# Nanobody substitutions against a YolD-like protein

The target was a YolD-like family protein from Brevibacillus.

Target sequence: MASKIDDLFAMKFMLPEHVAALAEHAYESTLVPRPVLEDDEMAEINRVICTSMNEDFAVTVRYWKETRRGYGEIRQMWGVVERVDTVRKQIKVANDAEFAWIDMRNITAVLA

Starting nanobody, numbered sequentially along the chain: QVQLQESGGGLVQAGGSLRLSCAASGITISDYQMAWYRQTPGKQRERIAIINSEGNPLYVDSVKGRFTISRDDAKNTMYLQMNSLIPEDTAVYYCNLFRYKFGLPTNFWGRGTQVTVSS

A model of the two together, with the target as the first chain:
């Protein structure tokens, strides 16, 4: 008798906690460690960045962003490369909506 | 042979509007970033608008809110809607197609169309 009432309440009041735990586990399963690039891949990325500034074209920067310890997401940013900070090893990418400073060591591709 | 043909330029009074078209032949525009540039005598060519293959635009500050870049991949054509024109917009306008795929840059230019805005 009490178990059916308890089951009904448990389903009603515990579902959000179970959904949150399942969602967190599902999210964490999508994460990747920082990709390791070959030297020629890094050189090509640097060449495209420099060429884009010299030839004045826009790029899509694909980069890794840490969201958990040692793991993260692959994100993209469309825009023009406005600045290169060689000391902090960052590039500033901007479009009409936003800008971002992206760590060059986390860049996995630059597409145009 | 790839060709880009601009059209829609001409003489317009200040406050008026023009719509430029760039029709491509010999190439399919779907994979390309496209742009409008303009040049006045004695000045360097200026990029004023870009549109990527997904249709996302980007403008320089001097044309934001007045100009609209668009593309119609089915018609293989890019457009520039120019509103609220001012004499400073007087220039030759050029269409540009650009793509950089892993180690292979591809770049094409139109011949240009004159836009003249009188006060």
């Amino acid at each position: 008798m009490a178990s059916k009432i308890d089951d009904l309440f448990a389903m009603k009041f515990m579902l959000p906690e179970h959904v949150a735990a399942l969602a967190e586990h599902a999210y964490e399963s999508t994460l990747v460690p920082r990709p390791v690039l070959e030297d020629d891949e890094m050189a090509e990325i640097n060449r495209v960045i420099c060429t884009s500034m010299n030839e004045d074209f826009a790029v899509t920067v694909r980069y890794w962003k840490e969201t958990r310890r040692g793991y993260g997401e692959i994100r993209q940013m469309w825009g023009v490369v406005e600045r290169v900070d060689t000391v902090r090893k960052q590039i500033k990418v901007a479009n009409d909506a936003e800008f971002a400073w992206i760590d060059m060591r986390n860049i996995t591709a630059v597409l145009a | 042979q790839v060709q880009l043909q601009e059209s829609g330029g001409g003489l317009v009074q200040a406050g008026g509007s023009l719509r430029l078209s760039c029709a491509a032949s010999g190439i399919t525009i779907s994979d390309y970033q496209m742009a409008w540039y303009r040049q006045t005598p004695g000045k360097q060519r200026e990029r004023i608008a870009i549109i990527n293959s997904e249709g996302n635009p980007l403008y320089v500050d001097s044309v934001k809110g007045r100009f609209t870049i668009s593309r119609d991949d089915a018609k293989n054509t890019m457009y520039l809607q120019m509103n609220s024109l001012i004499p400073e917009d007087t220039a030759v306008y050029y269409c540009n197609l650009f793509r950089y795929k892993f180690g292979l840059p591809t770049n094409f230019w139109g011949r240009g169309t004159q836009v003249t805005v009188s006060s």

All structures and outcomes here reflect a computed view of the interface, and none was measured in the laboratory.

## CDR2 and the target strand around Trp78

The first substitution, Asn52Met, replaced a CDR2 asparagine that rested against target Trp78. Were it adopted, the prediction ran, the target would be held far more weakly. The variant could not be placed reliably on the target, so it is only a guess that methionine was too long for the site.

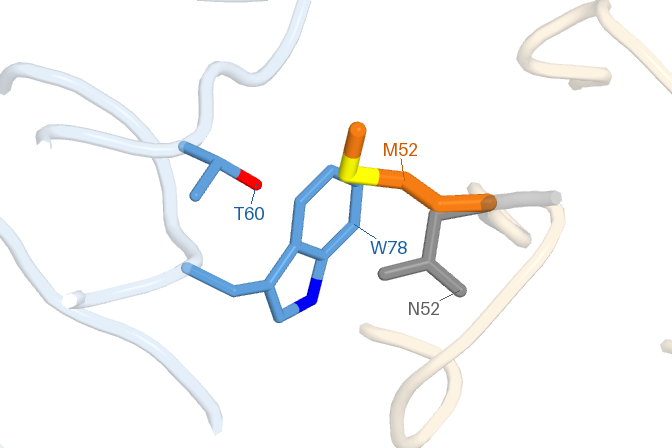
Asn52Met laid onto the parent's pose near target Thr60 and Trp78, with the old side chain gray, the new one orange and target residues blue. Each close-up shows one of several predicted models, with close polar atoms joined by dashes; the description keeps to bonds found in a majority of the models.

Pro57Lys/Leu58Ile changed two CDR2 neighbours: the proline grazed target Trp78 and Asp96, and the leucine lay against Gly79, Val80 and Asn95. With this pair, the binder was predicted to grip better, and the variant became the parent. Lys57 stayed as peripheral as the proline, while Ile58 traded target Val80 for Trp78. The β-branched side chain may have fitted the strand better, but neither substitution was tested alone.

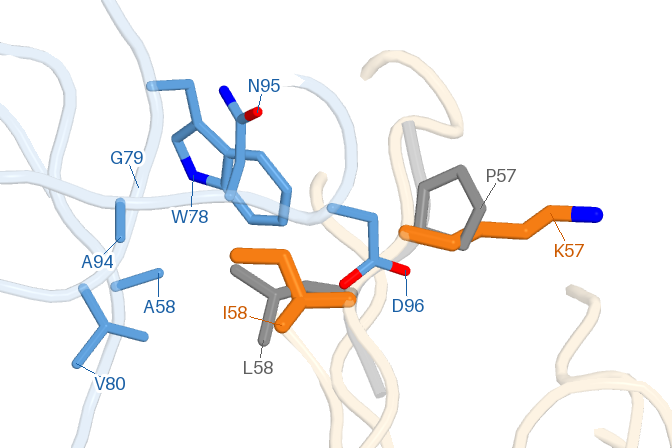
Pro57Lys/Leu58Ile beside target Trp78, Gly79, Val80, Asn95 and Asp96.

## CDR3 and the target helix

Pro105Tyr replaced a CDR3 proline that had no lasting contact with the target. According to the prediction, it made the binder better at holding the target, and it was carried forward. The tyrosine reached target Thr51 and Glu55 on the helix, plus Phe57, probably covering surface the proline had left open. Elsewhere, binder Gln33 shifted its packing from target Ala58 to Trp78, which it also hydrogen-bonded, and binder Tyr37 gained a hydrogen bond to the target's Glu55 backbone.

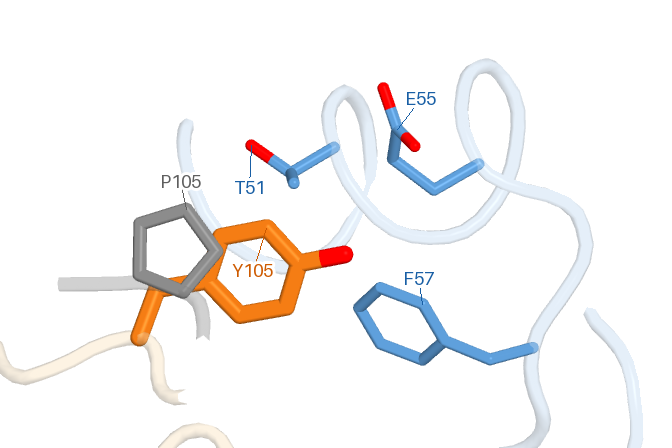
Pro105Tyr with target Thr51, Glu55 and Phe57.

Arg99Ile/Tyr100His altered the same loop. Arg99 only brushed target Ala112, whereas Tyr100 lay against Val48, Thr51 and Phe57 and shared a main-chain hydrogen bond with Ala112. With both substitutions in place, the modelled binder fell far short of the parent. Ile99 made no stable contact, and His100 touched target Val48 and Ala112 but lost the hydrogen bond. A smaller, more polar ring may have covered this largely nonpolar patch poorly, though Arg99Ile could have contributed.

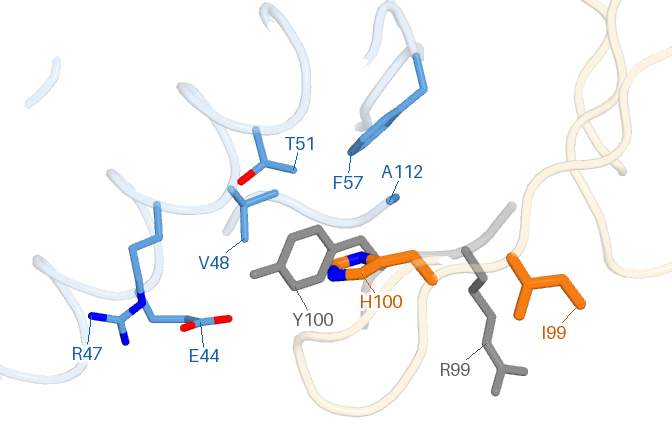
Arg99Ile/Tyr100His near target Val48, Thr51, Phe57 and Ala112.

## CDR2 beside target Asn95 and Asp96

Ile58Tyr enlarged the binder residue that sat against target Trp78, Gly79 and Asn95. Next to the parent, this variant was predicted to bind far worse. The tyrosine left target Gly79, reached Val80 and Ala94, and hydrogen-bonded to Glu82, but binder Tyr37 lost its bonds to the backbone of target Glu55 and Asp56. The bulky ring probably bought its contacts by unseating the framework.

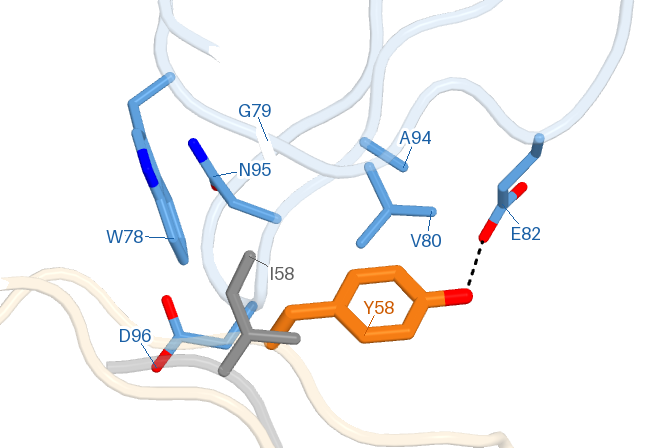
Ile58Tyr among target Trp78, Val80, Glu82, Ala94 and Asn95.

Tyr59Ser shortened a CDR2 residue whose backbone hydrogen-bonded to target Asp96. If it were adopted, a much weaker hold was to be expected. Serine kept that bond and added another to Asp96, yet binder Tyr37 again lost both of its bonds. The ring at position 59 may have supported the nanobody's own structure.

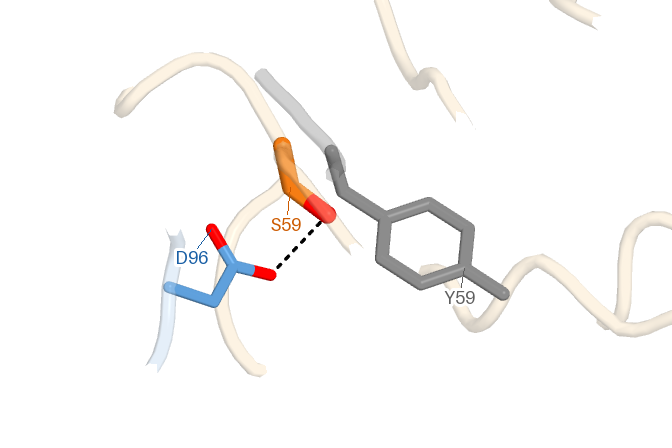
Tyr59Ser next to target Asp96.

## The helix face and the neighbouring strands

Tyr105Ile removed the CDR3 ring lying across target Thr51, Glu55 and Phe57. With isoleucine there, the binder's computed grip was worse. The new side chain merely skimmed Thr51, suggesting that hydrophobicity without the ring's reach was insufficient.

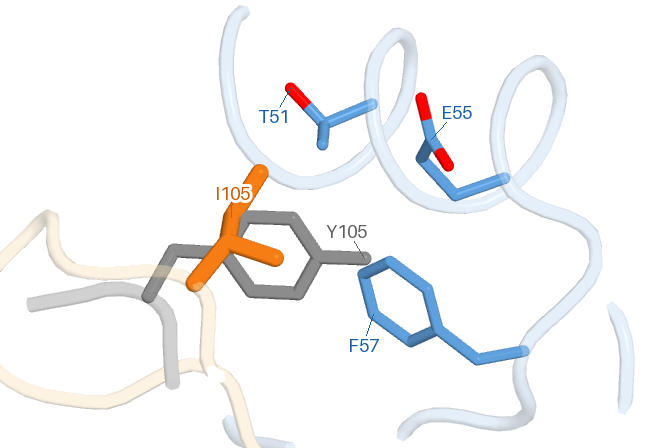
Tyr105Ile facing target Thr51, Glu55 and Phe57.

In CDR2, Ile58Asn put an amide where isoleucine met target Trp78, Gly79 and Asn95. The prediction made this binder far worse at holding the target. No dependable arrangement of the complex emerged, but since the two residues are similar in size, the site probably needed a nonpolar surface.

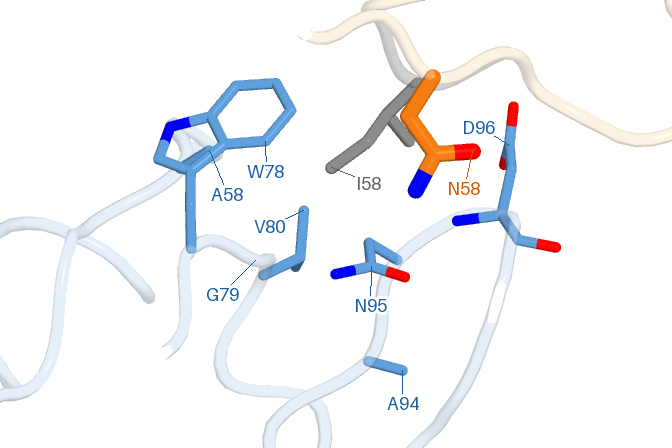
Ile58Asn laid onto the parent's pose near target Trp78, Gly79 and Asn95.

Phe98Tyr/Tyr105Thr changed two CDR3 rings that both touched target Phe57, with Tyr105 also covering Thr51 and Glu55. Carrying this pair, the binder was predicted to underperform the parent. Tyr98 still met Phe57, and binder Tyr100 gained hydrogen bonds to target Glu44 and Arg47, but Thr105 found no steady partner. Losing the ring at 105 seemed the likelier cause.

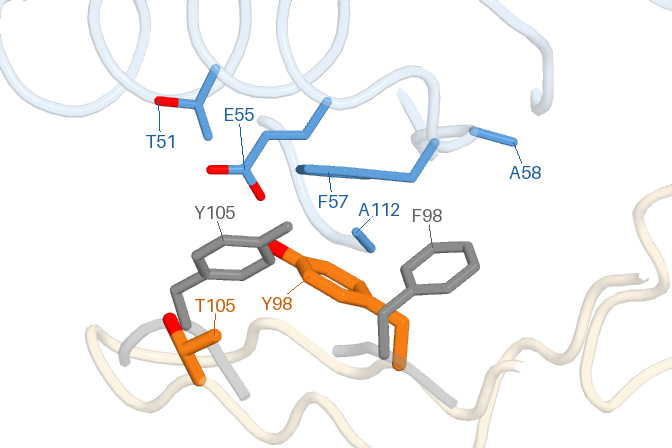
Phe98Tyr/Tyr105Thr with target Thr51, Glu55, Phe57 and Ala58.

Tyr100Phe took the hydroxyl off the binder ring that contacted target Val48, Thr51 and Phe57. Compared with the parent, the variant was expected to bind about equally well. Phenylalanine lay against target Arg47, Val48 and Thr51 and kept the main-chain bond to Ala112, so the hydroxyl appeared dispensable.

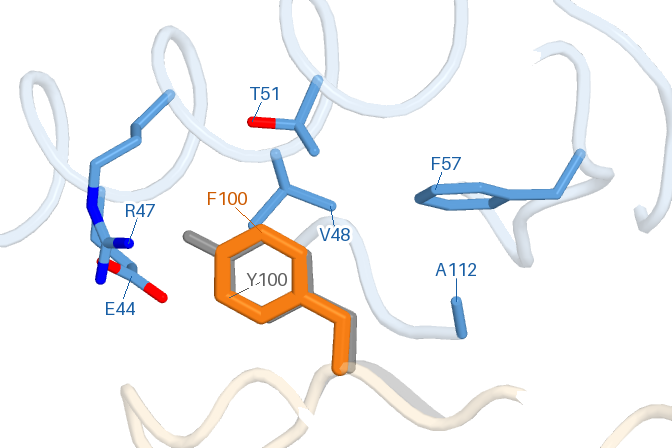
Tyr100Phe beside target Arg47, Val48, Thr51 and Ala112.

Tyr105Arg put a positive charge in place of the ring over target Thr51, Glu55 and Phe57. Adopting it would, by the prediction, loosen the hold on the target. Arginine formed a salt bridge with Glu55 but gave up the packing, and an ion pair probably open to water seemed a poor exchange.

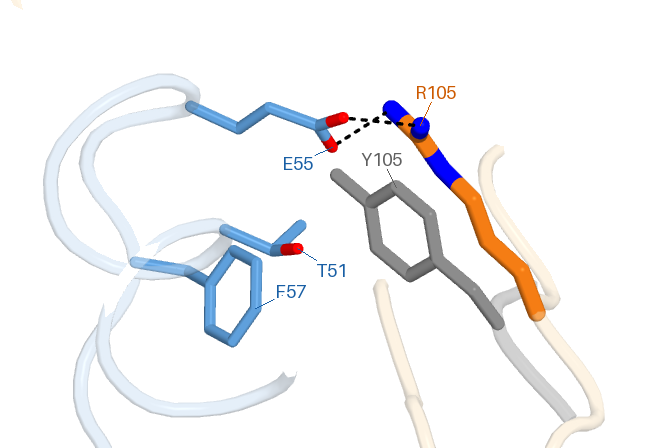
Tyr105Arg near target Thr51, Glu55 and Phe57.

## Around target Phe57 and the C-terminus

Tyr100Ile/Lys101Trp replaced both the ring on target Val48, Thr51 and Phe57 and a CDR3 lysine lying along Leu111 and Ala112. With these, the modelled binder gripped far worse. Ile100 lost target Thr51 and the main-chain bond to Ala112, and Trp101 made no persistent contact. Together they apparently disturbed the loop's fit against the target's C-terminal strand.

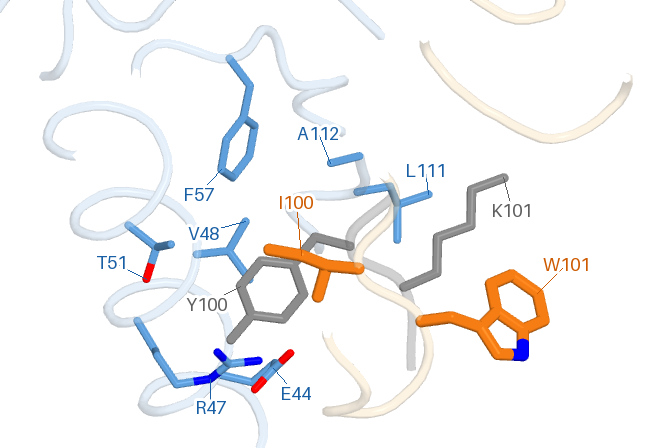
Tyr100Ile/Lys101Trp with target Val48, Phe57, Leu111 and Ala112.

Ile50Val/Phe98Tyr trimmed a CDR2 residue touching target Phe57, Ala58 and Trp78, and added a hydroxyl to a CDR3 ring on Phe57. According to the prediction, the binder was no better or worse at holding the target, so the parent stayed. Val50 kept only Trp78, while Tyr98 gained contact with target Ala112 and a hydrogen bond to the Ala58 backbone. A loss and a gain may have cancelled.

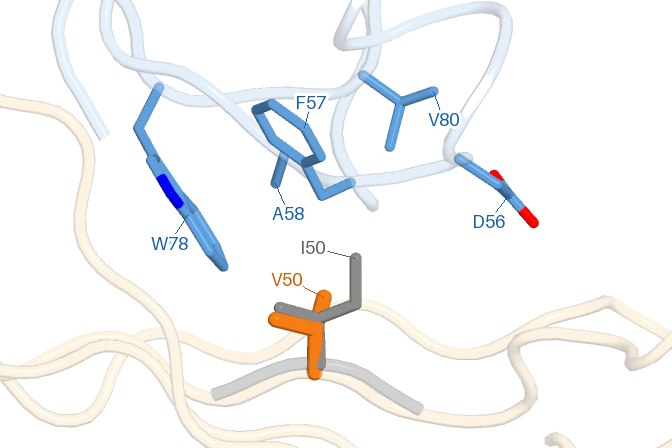
Ile50Val near target Phe57, Ala58 and Trp78.

Arg99Met/Tyr100Ile exchanged the arginine that grazed target Ala112 and the tyrosine covering Val48, Thr51 and Phe57. With both in place, the binder's computed performance fell below the parent's. Met99 remained marginal, and Ile100 kept target Phe57 and the bond to Ala112 but let go of the helix. This again suggested that position 100 needed a large ring, although the pair did not isolate it.

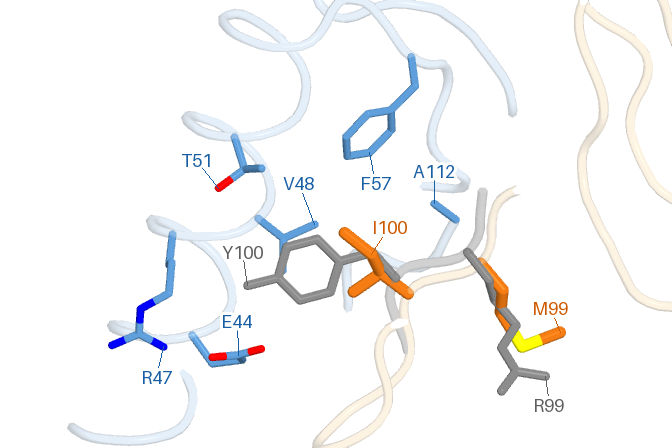
Arg99Met/Tyr100Ile beside target Val48, Thr51, Phe57 and Ala112.

Ile50Leu moved the branch point of the side chain nestled against target Phe57, Ala58 and Trp78. Next to the parent, the variant was predicted to bind much worse. Leucine retained only Ala58, and binder Tyr37 lost its bond to the target's Asp56 backbone. Since valine had also shed contacts yet was tolerated alongside Phe98Tyr, β-branching may have been what mattered.

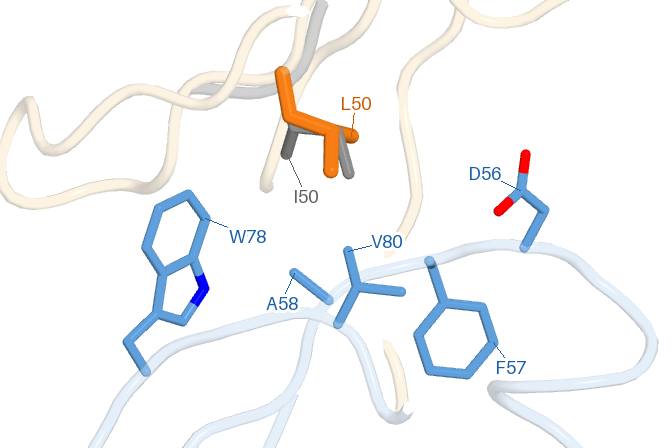
Ile50Leu among target Asp56, Phe57, Ala58 and Trp78.

Tyr105Ser put a small polar residue where the ring spanned target Thr51, Glu55 and Phe57. Were it kept, the target would be held more weakly in the model. Serine hardly reached Glu55, consistent with this site needing a broad packing surface.

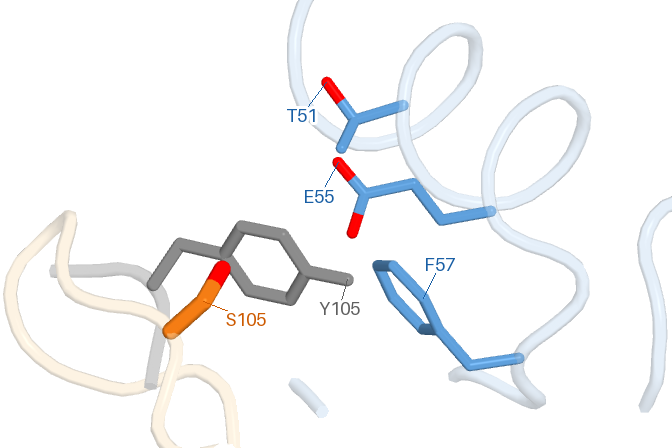
Tyr105Ser facing target Thr51, Glu55 and Phe57.

Phe98Val put a small branched residue where a CDR3 ring leaned on target Phe57. With valine, the binder was predicted to grip better, and this variant became the parent. Val98 still touched Phe57, binder Ile50 no longer did, and binder Gln33 returned from target Trp78 to Ala58, so its Trp78 contacts were apparently not essential. Valine may have eased crowding, but the contacts did not explain the gain.

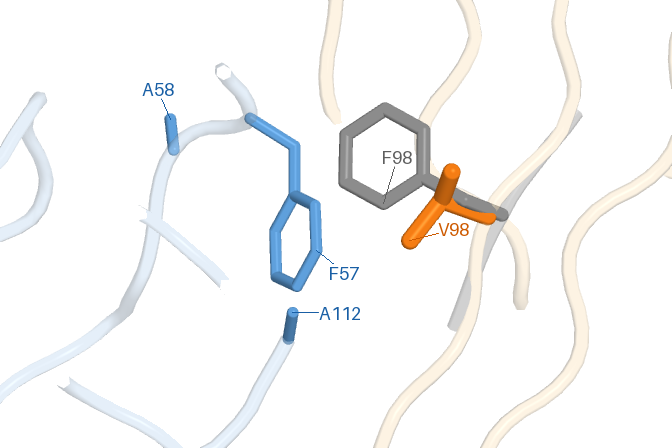
Phe98Val with target Phe57, Ala58 and Ala112.

## The surfaces near target Glu44 and Trp78

Tyr100Arg replaced a ring that now rested on target Val48 and Thr51, with its main chain bonded to Ala112. By the prediction, it made the binder worse at holding the target. Arginine kept Val48 and the main-chain bond and formed a salt bridge with target Glu44, but it lost Thr51 and came close to target Arg47. Repulsion and poorer packing probably outweighed the ion pair.

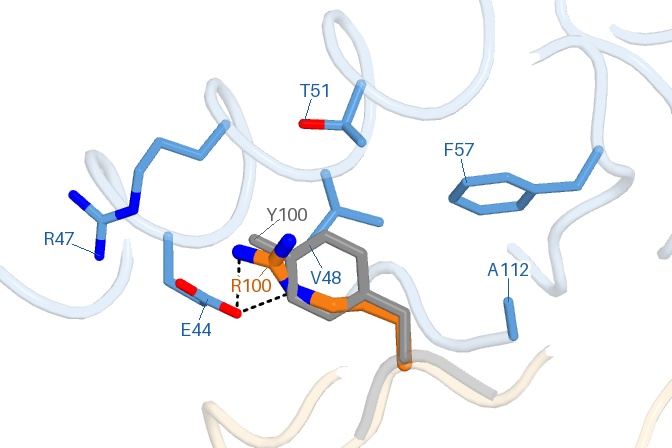
Tyr100Arg near target Glu44, Arg47, Val48 and Thr51.

Asn56Asp added a negative charge to a CDR2 residue lying against target Trp78. With it in place, the modelled binder roughly matched the parent, which was retained. Aspartate made the same contact, suggesting that the charge mattered little there.

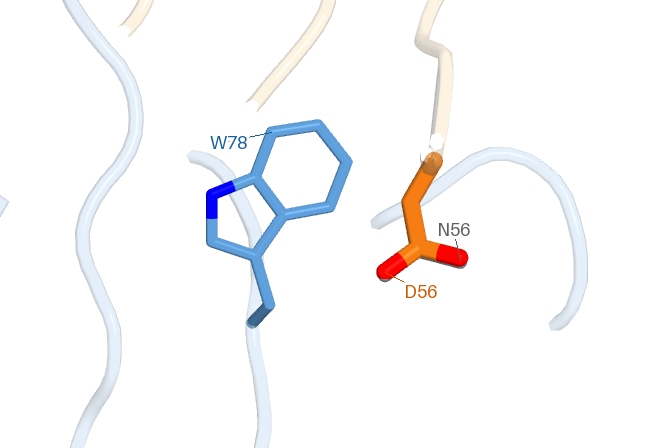
Asn56Asp beside target Trp78.

## The whole interface

The best design carried Pro57Lys/Leu58Ile/Phe98Val/Pro105Tyr and was predicted, with a confidently placed interface, to bind far better than the starting nanobody.

Final sequence: QVQLQESGGGLVQAGGSLRLSCAASGITISDYQMAWYRQTPGKQRERIAIINSEGNKIYVDSVKGRFTISRDDAKNTMYLQMNSLIPEDTAVYYCNLVRYKFGLYTNFWGRGTQVTVSS

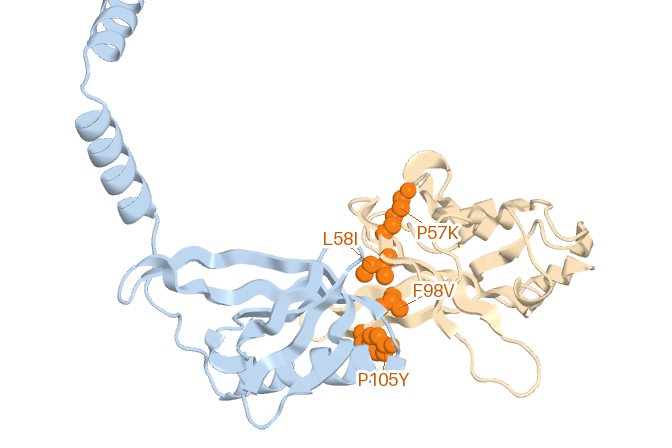
The final complex, with the target pale blue, the binder pale orange and the side chains that differ from the start as orange spheres.

In CDR3, the predictions favor large aromatic rings against the target helix: tyrosine at binder position 105, over target Thr51 and Phe57, and tyrosine or phenylalanine at 100, over Val48 and Thr51. They prefer valine to phenylalanine at 98. In CDR2 they favor compact, β-branched, nonpolar residues at 50 and 58 beside target Trp78, along with the original Asn52 and Tyr59, while position 56 accepts asparagine or aspartate.

Several contacts around this core were never tested singly but look worth keeping. Binder Lys101 lay along the target's C-terminus, framework Tyr37 bonded to the backbone of target Glu55 and Asp56, and framework Arg47 and Lys64 formed salt bridges with target Asp56 and Asp96, respectively.

The predictions disfavor leucine at binder position 50, methionine at 52, a bulky or polar residue at 58 and serine at 59. They also argue against trading the rings at 100 and 105 for smaller side chains or salt bridges: on this surface, an added polar contact did not make up for the loss of a well-fitted ring.